The binder, a nanobody, covered a patch of a family 8 glycosyl transferase from Cyanophyceae where helices lie beside a short strand and its adjoining loop. This surface mixes hydrophobic side chains with charged and polar ones.

Target sequence: MNIAEKSFCFCTLALGEKYRLMVKELANDLQQYSSGTKLIVGTDKPNDFDSEPNIIAFKLNQQGVLHCYNDKRFVLEKALLNFKTAIYIDADTKIVETIPNDLLFPAGLIGCHKNMFEHITRYRPQDVEKLTKMSLKLNIKFEEAQWIGESLFIITKDAGKEQDFLKTWSKLATYSELRGMYSGEGNIMGLAAAKVGWQINKSESWDFLKQISQHLDASRQRSKQAFWSYFKSKLAYHYRLNKIRLLALKDFSFYYL

Starting nanobody: QVQLVESGGGLVQPGGSLRLSCAASGFTFEDYNMNWVRQPPGKGLEWVSGIGAYTGLITYADSVEGRFTIIRDNDKKMVYLQMTSLKTEDTAVYYCARENPNKLGPGQPALDVEGQGTQVTVSS

Folding the sequences together gives this model.
Amino acid sequence: MNIAEKSFCFCTLALGEKYRLMVKELANDLQQYSSGTKLIVGTDKPNDFDSEPNIIAFKLNQQGVLHCYNDKRFVLEKALLNFKTAIYIDADTKIVETIPNDLLFPAGLIGCHKNMFEHITRYRPQDVEKLTKMSLKLNIKFEEAQWIGESLFIITKDAGKEQDFLKTWSKLATYSELRGMYSGEGNIMGLAAAKVGWQINKSESWDFLKQISQHLDASRQRSKQAFWSYFKSKLAYHYRLNKIRLLALKDFSFYYL
Amino acid sequence: QVQLVESGGGLVQPGGSLRLSCAASGFTFEDYNMNWVRQPPGKGLEWVSGIGAYTGLITYADSVEGRFTIIRDNDKKMVYLQMTSLKTEDTAVYYCARENPNKLGPGQPALDVEGQGTQVTVSS
């Protein structure tokens, strides 16, 4: 007897033992509050999840040069190949209430959002010139671009625009990292959304999910960033940077000019 | 009508190199994640490498990382596997496979193995 498959899934990253353990707690919350819901996990050790009935794990090593923030795109790609709607949520999130099976998700990108120029002039003024240049390369109006909140966002298939969104996000992630911009994926996602004609909205479904979820604390994200050892980070940094330098030669004019 | 035709296998000494090719037809190649899997003598299928359709994510099994390179050419509808530093334990029939976009199995994606494969034999 087949159980009806839900139209949505959750997805997240679990790179390293700390986050693999957190993801198991998130999966337990989903079993309790959203029976039958799958969690798609990009992880360095997918076999750690062989006994977890609601986790679908796939092998993913960090691809971002310094940080894994743009690596979220890989779990969204996996999720959207198999589900109409993918809910990205940070691994260090607790779900504390029942999730209805019949939540409705508008097509496109849903999340917390702000005008990008207003956001970056307040919080990341050093990135204004780079993001403006990226908008020009994409032939979009920078003043109309939006920032999206990075810890909880939802993508629902939109007649193939989700494919172009992922392609654009990937190009911008590489472009920005080649120029030393290793964080701020909510701006990169916002530019990719603008390129495909998406207006980022909050919906009742996003508001509900935000209300029923709790980040365990911000120190875990800060601790993850702050405690990389210099030597290990330096070797990995150079390896990944040279890897994307070589890959970017396939589209020299976009990445280098 | 989906066709995946593997080629480029052969006999090679340990430490040698081979480049496998996979010609795809009968489907929209650029919309599918593509993978290489292998079947060593007397064993089941073992996943080797994958390459993403849209993000371009490249992944490798631990046993081949650093030695094998997967390459995709959407214009030619081809997937390649460049193998170097070959070991006797790499001896297997190699298949290319497209990822089934409508199903995910626990622990790994569902893969459509359609072709005859190509034999790689690493022997002194």
């Amino acid at each position: 007897m087949n159980i009806a498959e839900k139209s949505f899934c959750f997805c997240t990253l679990a790179l390293g033992e700390k986050y693999r353990l957190m993801v198991k707690e998130l999966a337990n919350d989903l079993q309790q509050y959203s029976s039958g819901t799958k969690l798609i996990v990009g992880t360095d050790k997918p076999n750690d999840f062989d006994s977890e009935p609601n986790i679908i794990a796939f092998k993913l090593n960090q691809q971002g040069v310094l940080h894994c923030y743009n690596d979220k795109r890989f779990v969204l790609e996996k999720a959207l190949l198999n589900f109409k709607t993918a809910i990205y949520i940070d691994a260090d999130t607790k779900i504390v209430e029942t999730i209805p099976n019949d939540l409705l998700f508008p097509a496109g990108l849903i999340g917390c959002h702000k005008n990008m120029f207003e956001h970056i002039t307040r919080y990341r003024p050093q990135d204004v010139e780079k993001l403006t240049k990226m908008s020009l390369k994409l032939n979009i109006k920078f003043e109309e671009a939006q920032w999206i909140g990075e810890s909880l966002f939802i993508i629902t298939k939109d007649a193939g625009k989700e494919q172009d969104f992922l392609k654009t996000w990937s190009k911008l992630a590489t472009y920005s990292e080649l120029r030393g911009m290793y964080s701020g994926e909510g701006n990169i996602m916002g530019l990719a959304a603008a390129k495909v004609g998406w207006q980022i909205n909050k919906s009742e479904s996003w508001d509900f999910l935000k209300q029923i979820s709790q980040h365990l604390d911000a120190s875990r994200q800060r601790s993850k960033q702050a405690f990389w050892s210099y030597f290990k980070s330096k070797l990995a940094y150079h390896y990944r940077l040279n890897k994307i330098r070589l890959l970017a030669l396939k589209d020299f004019s976009f990445y280098y000019l | 009508q989906v066709q995946l035709v593997e080629s480029g296998g052969g006999l090679v000494q340990p430490g040698g190199s081979l480049r496998l090719s996979c010609a795809a037809s009968g489907f929209t190649f650029e919309d599918y994640n593509m993978n290489w899997v292998r079947q060593p003598p007397g064993k089941g299928l073992e996943w080797v490498s994958g390459i993403g359709a849209y993000t371009g994510l490249i992944t490798y099994a631990d046993s081949v990382e650093g030695r094998f390179t997967i390459i995709r050419d959407n214009d030619k509808k081809m997937v390649y596997l460049q193998m170097t530093s070959l070991k006797t334990e790499d001896t297997a029939v190699y298949y290319c496979a497209r990822e089934n976009p409508n199903k995910l199995g626990p622990g790994q994606p569902a893969l459509d193995v359609e072709g005859q494969g190509t034999q790689v034999t690493v022997s002194s």

All structures and binding effects described here were computed, not measured. Residues are numbered sequentially along each chain, without an antibody numbering scheme.

In the starting model, binder Y54 and T55 hydrogen-bonded to target E77, while binder L57 and L104 supplied hydrophobic contacts. Binder D62 and E99 formed salt bridges with target K59 and K78, respectively. Each variant added two substitutions to the incumbent, the best design so far, so each outcome belongs to a pair.

## Variant 1: I58E and N102G

With I58E and N102G included, the binder was predicted to outbind the starting design. Binder position 58 made no lasting contact as either isoleucine or glutamate. Binder N102 had grazed target L81 and N82, and the glycine grazed target N2 and N82. Such faint contacts do not explain the gain, although glycine may have let the loop settle more comfortably. Both substitutions were carried forward.

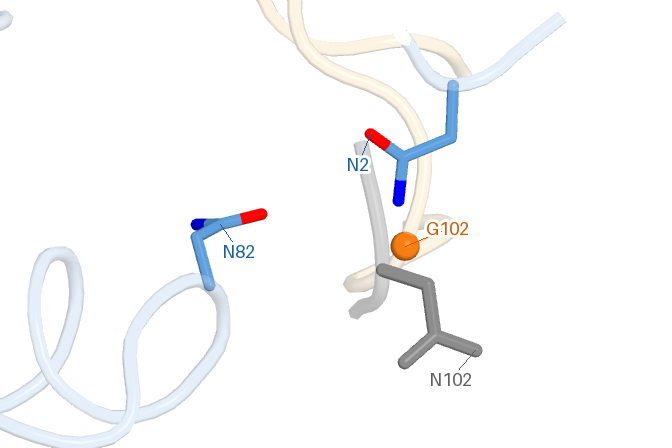
N102G near target N2 and N82, with the old side chain in gray, the new residue in orange and target residues in blue. These views use one predicted model apiece and draw its polar contacts as dashes; the text follows the consensus of the predictions, so the two can differ.

## Variant 2: Y54G and L57S

Y54G with L57S severely impaired predicted binding, and the incumbent stayed. Binder Y54 had lain against target E77, Q163, L166 and K167 and hydrogen-bonded to Q163, while binder L57 had covered target L60, Q63 and F74. The variant could not be placed reliably on the target. Glycine and serine offer little surface to bury, so lost packing is a likely cause.

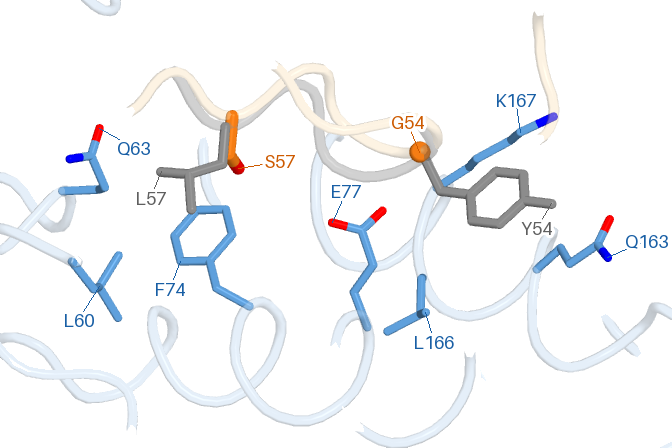
Y54G and L57S laid onto the incumbent's pose, with target L60, Q63, F74, E77, Q163, L166 and K167.

## Variant 3: T59W and K103L

When T59W and K103L were modeled, the complex was greatly destabilized, and the pair was dropped. Binder T59 had only brushed target K59, as binder K103 had target N2 and N82, yet no dependable binding mode remained. The old contacts do not account for this, though the bulky tryptophan may have lacked room.

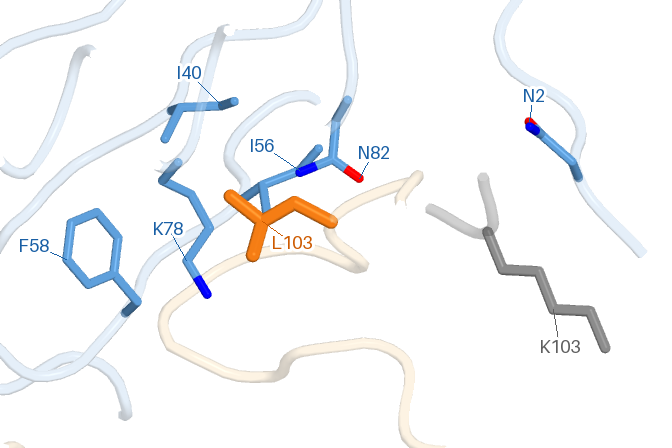
K103L overlaid on the incumbent's pose, near target N2, I40, I56, F58, K78 and N82.

## Variant 4: L57T and P101F

The L57T and P101F variant was expected to bind far more weakly than the incumbent and was set aside. Binder L57 had rested on target L60, Q63 and F74, whereas binder P101 had scarcely reached target L81 and N82. The variant's placement was too uncertain to reveal new contacts. Either a shorter, more polar residue at 57 or a large ring in place of the rigid proline could have been responsible.

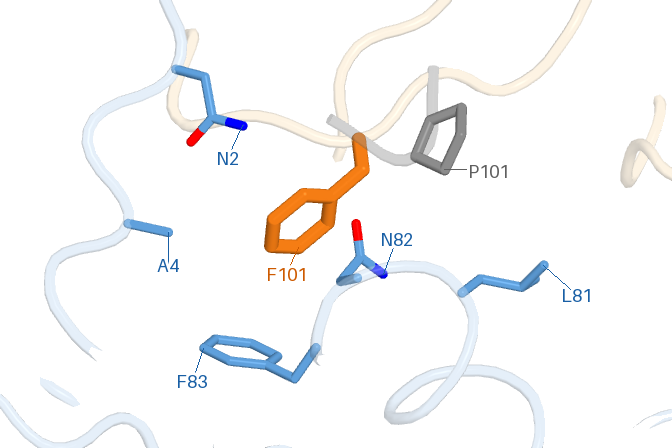
P101F laid onto the incumbent's pose, near target N2, A4, L81, N82 and F83.

## Variant 5: G52F and L104I

Carrying G52F and L104I, the binder was predicted to outbind the incumbent by a wide margin, and both were kept. Binder G52 had hardly touched target E77, but phenylalanine reached across target F58, E77 and K78. Binder I104 met the same target residues as the leucine, I56, N82 and F83, and binder E99 gained contact with target L81.

The new packing suggests that F52 filled an empty space, since a ring can lie against both another aromatic group and the carbon stems of charged side chains. Isoleucine may also have contributed through a better fit.

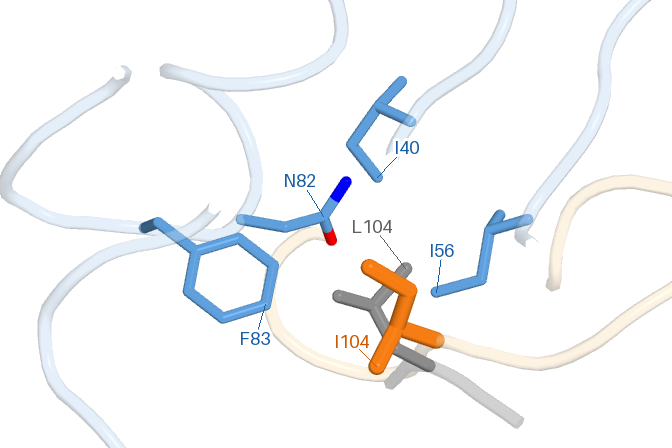
L104I beside target I40, I56, N82 and F83.

## Variant 6: Y54L and L57T

Together, Y54L and L57T impaired computed binding, so neither was retained. Binder L54 kept the tyrosine's packing partners and backbone hydrogen bond to target E77, but lost the bond to target Q163. Binder T57 still met target Q63 and F74 but fell short of L60. Elsewhere, some packing was gained and some lost, and binder A53 gave up its backbone bond to target E77. The smaller side chains apparently preserved only part of the original fit.

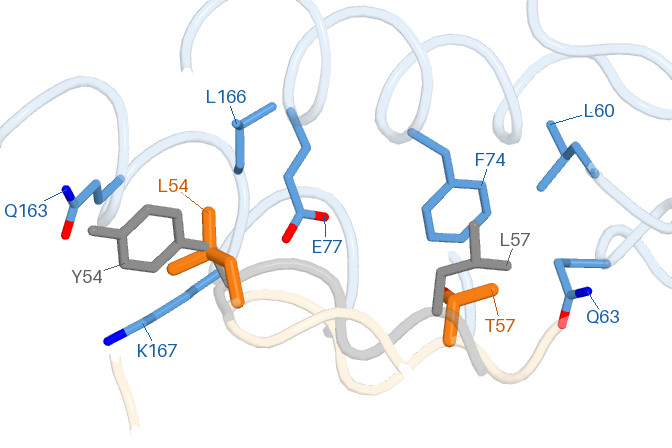
Y54L and L57T among target L60, Q63, F74, E77, Q163, L166 and K167.

## Variant 7: T55N and G105L

Modeling T55N with G105L sharply destabilized the complex, and the incumbent stood. Binder T55 had nestled among target R73, F74, E77 and L166, bonding to E77 through both backbone and side chain. Binder G105 had just skimmed target I56. No trustworthy arrangement emerged for the variant. Asparagine may have misplaced the hydrogen-bonding group, or leucine may have crowded a loop that needed glycine.

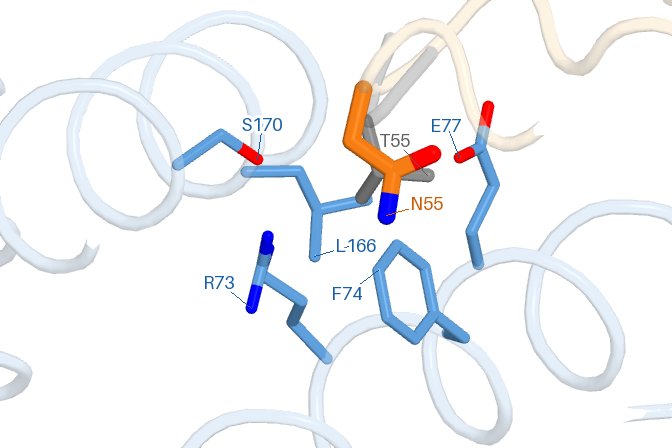
T55N overlaid on the incumbent's pose, with target R73, F74, E77, L166 and S170.

## Variant 8: T55I and G107Y

The T55I and G107Y variant was expected to show weaker binding than the incumbent and was discarded. Binder I55 extended its packing to target K167 and S170 and kept the backbone bond to target E77, but lacked the hydroxyl for the side-chain bond. Binder position 107 merely traded a glancing contact with target A57 for one with I56. Extra packing plausibly failed to compensate for depriving a carboxylate of a polar partner.

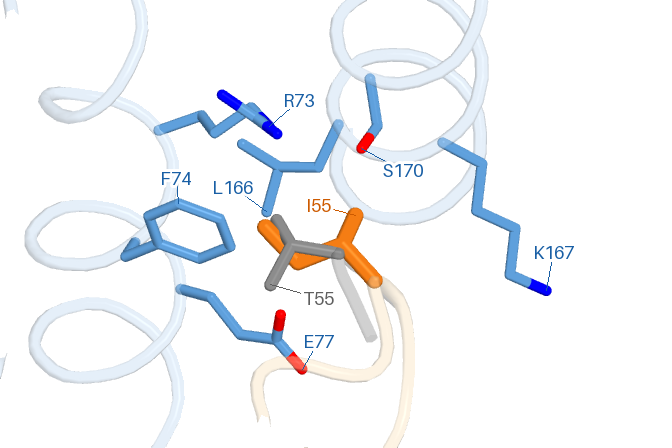
T55I among target R73, F74, E77, L166, K167 and S170.

## Variant 9: P101K and G107K

With P101K and G107K in place, the binder was predicted to outbind the incumbent, and both were adopted. Binder K101 leaned on target L81 as the proline had, K107 found no stable partner, and binder F52 gained contact with target F74. The lysines' own contacts offer little explanation. Replacing a proline and a glycine may have reshaped the loop, or the added positive charge may have helped.

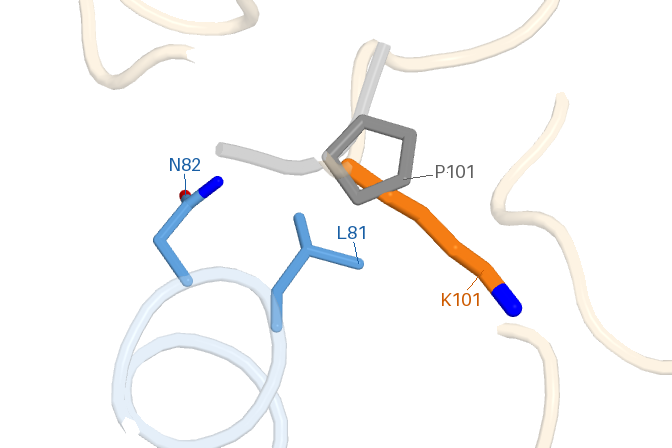
P101K beside target L81 and N82.

## Variant 10: L57M and K103H

The pairing of L57M and K103H reduced predicted affinity and was not kept. Binder M57 added target F58 to the leucine's partners, and binder H103 made a backbone hydrogen bond to target N82, which the lysine had only grazed. Meanwhile, binder F52 lost target K78, and binder I104 exchanged target N82 for K38. The local gains may have come at the cost of neighboring packing.

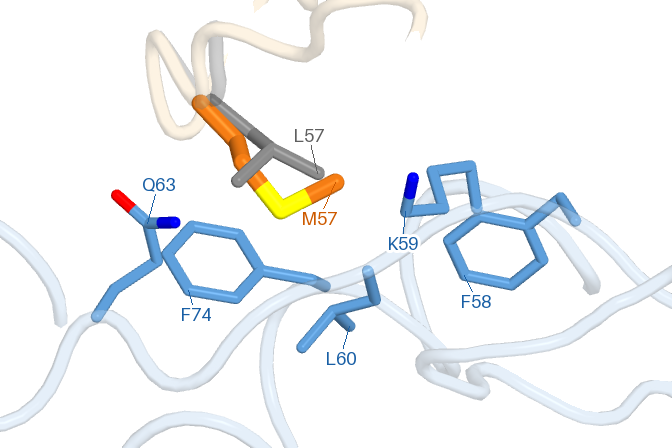
L57M against target F58, K59, L60, Q63 and F74.

## Variant 11: F52Y and Y54N

When F52Y and Y54N were modeled, the complex was strongly destabilized, leaving the incumbent unchanged. Binder Y52 retained target F58 and E77 but lost F74 and K78, perhaps because its hydroxyl displaced the ring. Binder N54 kept the same neighbors while its side-chain hydrogen bond moved from target Q163 to E77. A small amide probably covered that surface less fully than the tyrosine had.

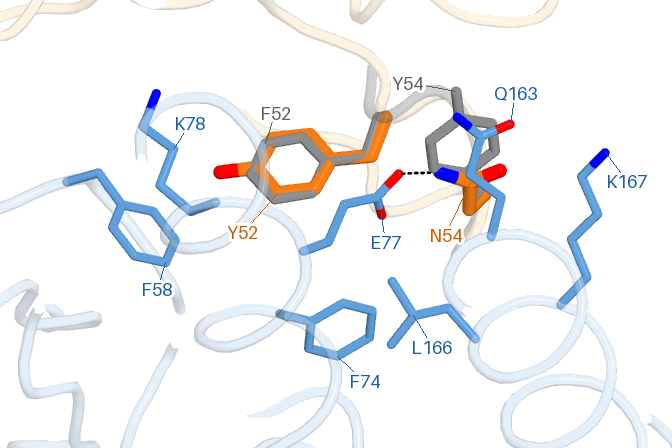
F52Y and Y54N with target F58, F74, E77, K78, Q163, L166 and K167.

## Variant 12: K101P and I104L

The K101P and I104L variant, which restored two starting residues, was expected to bind more weakly than the incumbent and was rejected. Binder position 101 still met target L81, and position 104 still met target I56, N82 and F83. These unchanged partners leave the loss unexplained, but the result suggests that at least one of K101 and I104 had been contributing.

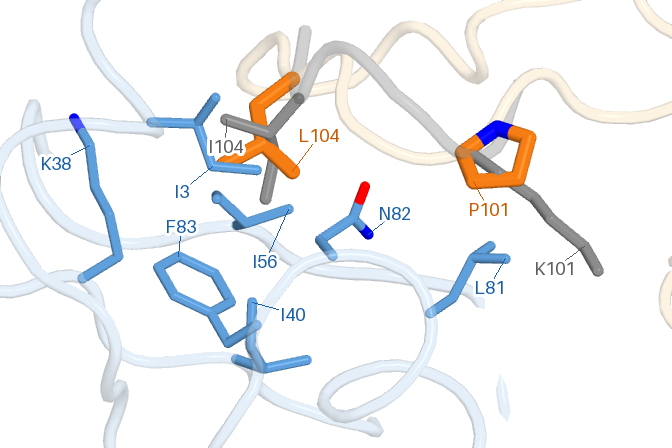
K101P and I104L near target residues including I56, L81, N82 and F83.

## Variant 13: F52L and G102S

With F52L and G102S included, the binder was predicted to track the incumbent closely, and it did not replace it. Binder L52 held on to target E77 and K78 but lost F58 and F74. Binder S102, like the glycine, only brushed target N82. An aromatic ring at 52 therefore seemed dispensable, unless the serine masked its loss.

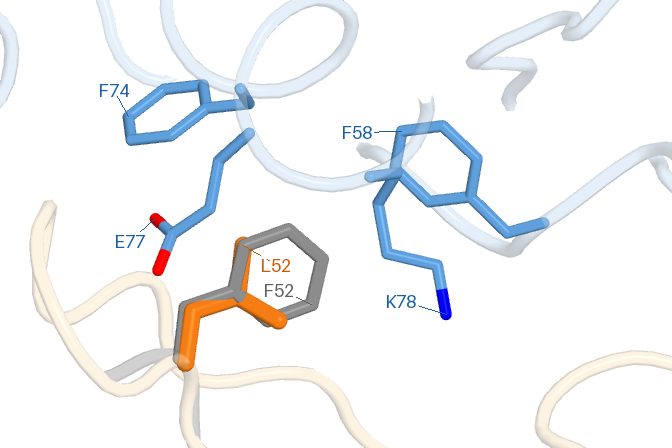
F52L beside target F58, F74, E77 and K78.

## Variant 14: F52G and K101P

F52G with K101P greatly impaired computed binding, and both were dropped. Binder G52 gave up the packing against target F58, F74, E77 and K78, retaining only a faint touch on E77, and binder P101 drew back from target L81. Binder N33 and E99 picked up packing, while binder T55 lost target L166. K101P had been less costly when paired with I104L, which points to the emptied space at 52 as a major cause.

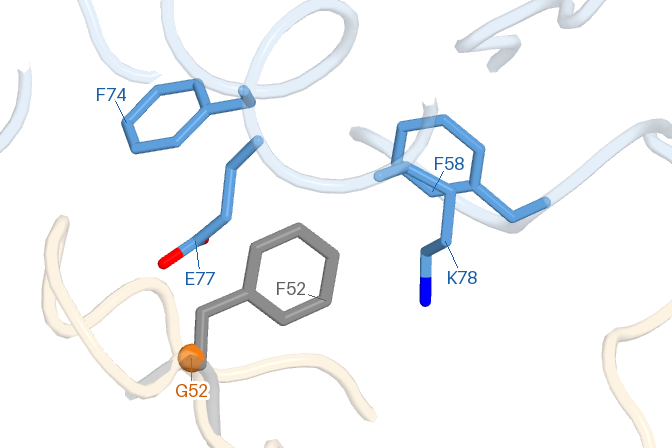
F52G beside target F58, F74, E77 and K78.

## Variant 15: Y54R and I104M

Once Y54R and I104M were introduced, the modeled complex was much less stable, so the incumbent remained. Binder R54 preserved the hydrogen bonds to target E77 and Q163 but no longer covered L166 or K167. Binder M104 lost target F83, and binder T55 lost target L166. New bonds from binder K107 to the backbone of target F49, E52 and I55 apparently could not offset the missing packing.

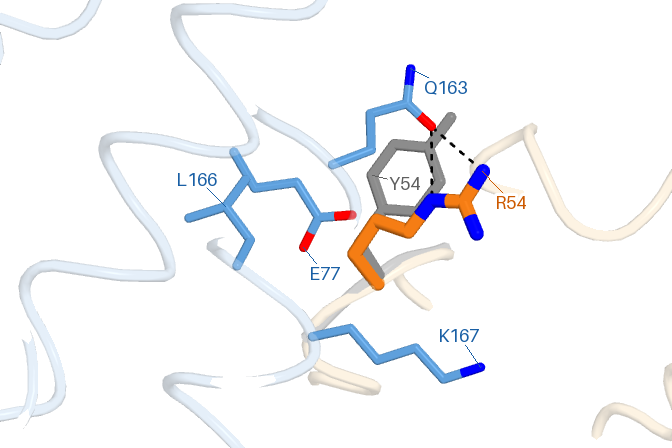
Y54R with target E77, Q163, L166 and K167.

## Variant 16: E58W and K101Y

The E58W and K101Y variant was expected to bind less well than the incumbent and was not adopted. Binder E58 had barely reached target K243, whereas tryptophan lay against K243 and L247. Binder Y101 kept the lysine's contact with target L81, but binder E99 lost its own. Binder T55 and T59 gained hydrogen bonds to target S170 and K59, respectively. These mostly added contacts do not explain the decline, though removing two charged residues may have mattered.

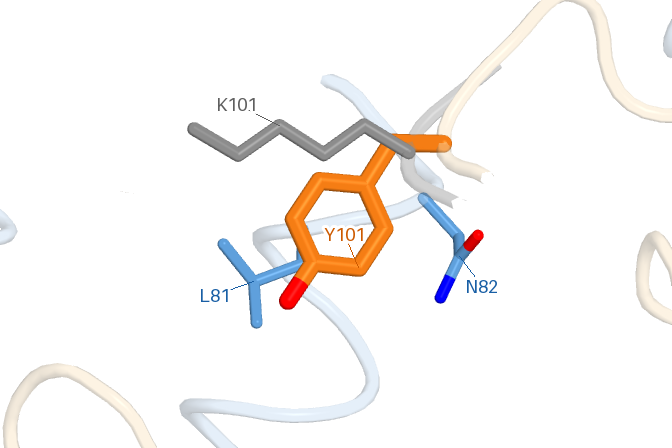
K101Y beside target L81 and N82.

## The resulting design

Variant 9 was the best overall, with far stronger predicted binding than the start. It carried G52F, I58E, P101K, N102G, L104I and G107K.

Final nanobody: QVQLVESGGGLVQPGGSLRLSCAASGFTFEDYNMNWVRQPPGKGLEWVSGIFAYTGLETYADSVEGRFTIIRDNDKKMVYLQMTSLKTEDTAVYYCARENKGKIGPKQPALDVEGQGTQVTVSS

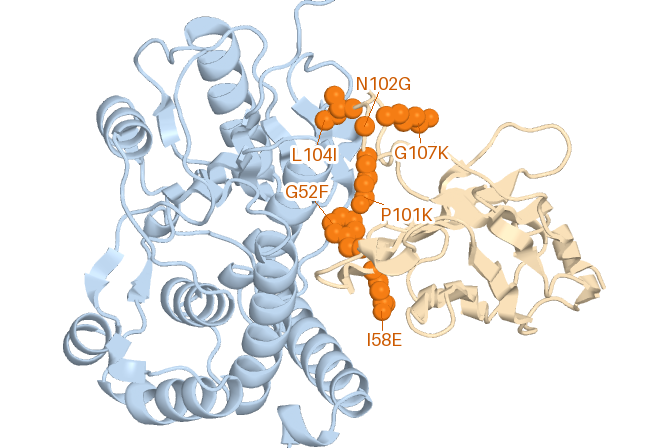
The whole final complex, with the target pale blue, the binder pale orange and the side chains that differ from the start as orange spheres.

## What this target wants

The predictions favored a binder that surrounds target E77 with hydrogen bonds and close packing. The backbones of binder residues 53 to 55 and the T55 hydroxyl supplied the bonds, while binder Y54 combined a ring over target L166 and K167 with a bond to Q163. Binder position 52 appeared to need hydrophobic bulk, from phenylalanine or possibly leucine.

Around this center, the models favored leucine at binder position 57, against target L60, Q63 and F74, and isoleucine at 104, against target I56, N82 and F83. Lysine at binder position 101, over target L81, was also preferred, though never tested alone. Salt bridges from binder D62 and E99 and hydrogen bonds from binder E65 and Q108 completed the interface but were never varied.

Within the limits of paired substitutions, the predictions argued against emptying binder position 52, shrinking 54 or 57, removing the hydroxyl at 55, or trading central packing for extra contacts at the rim.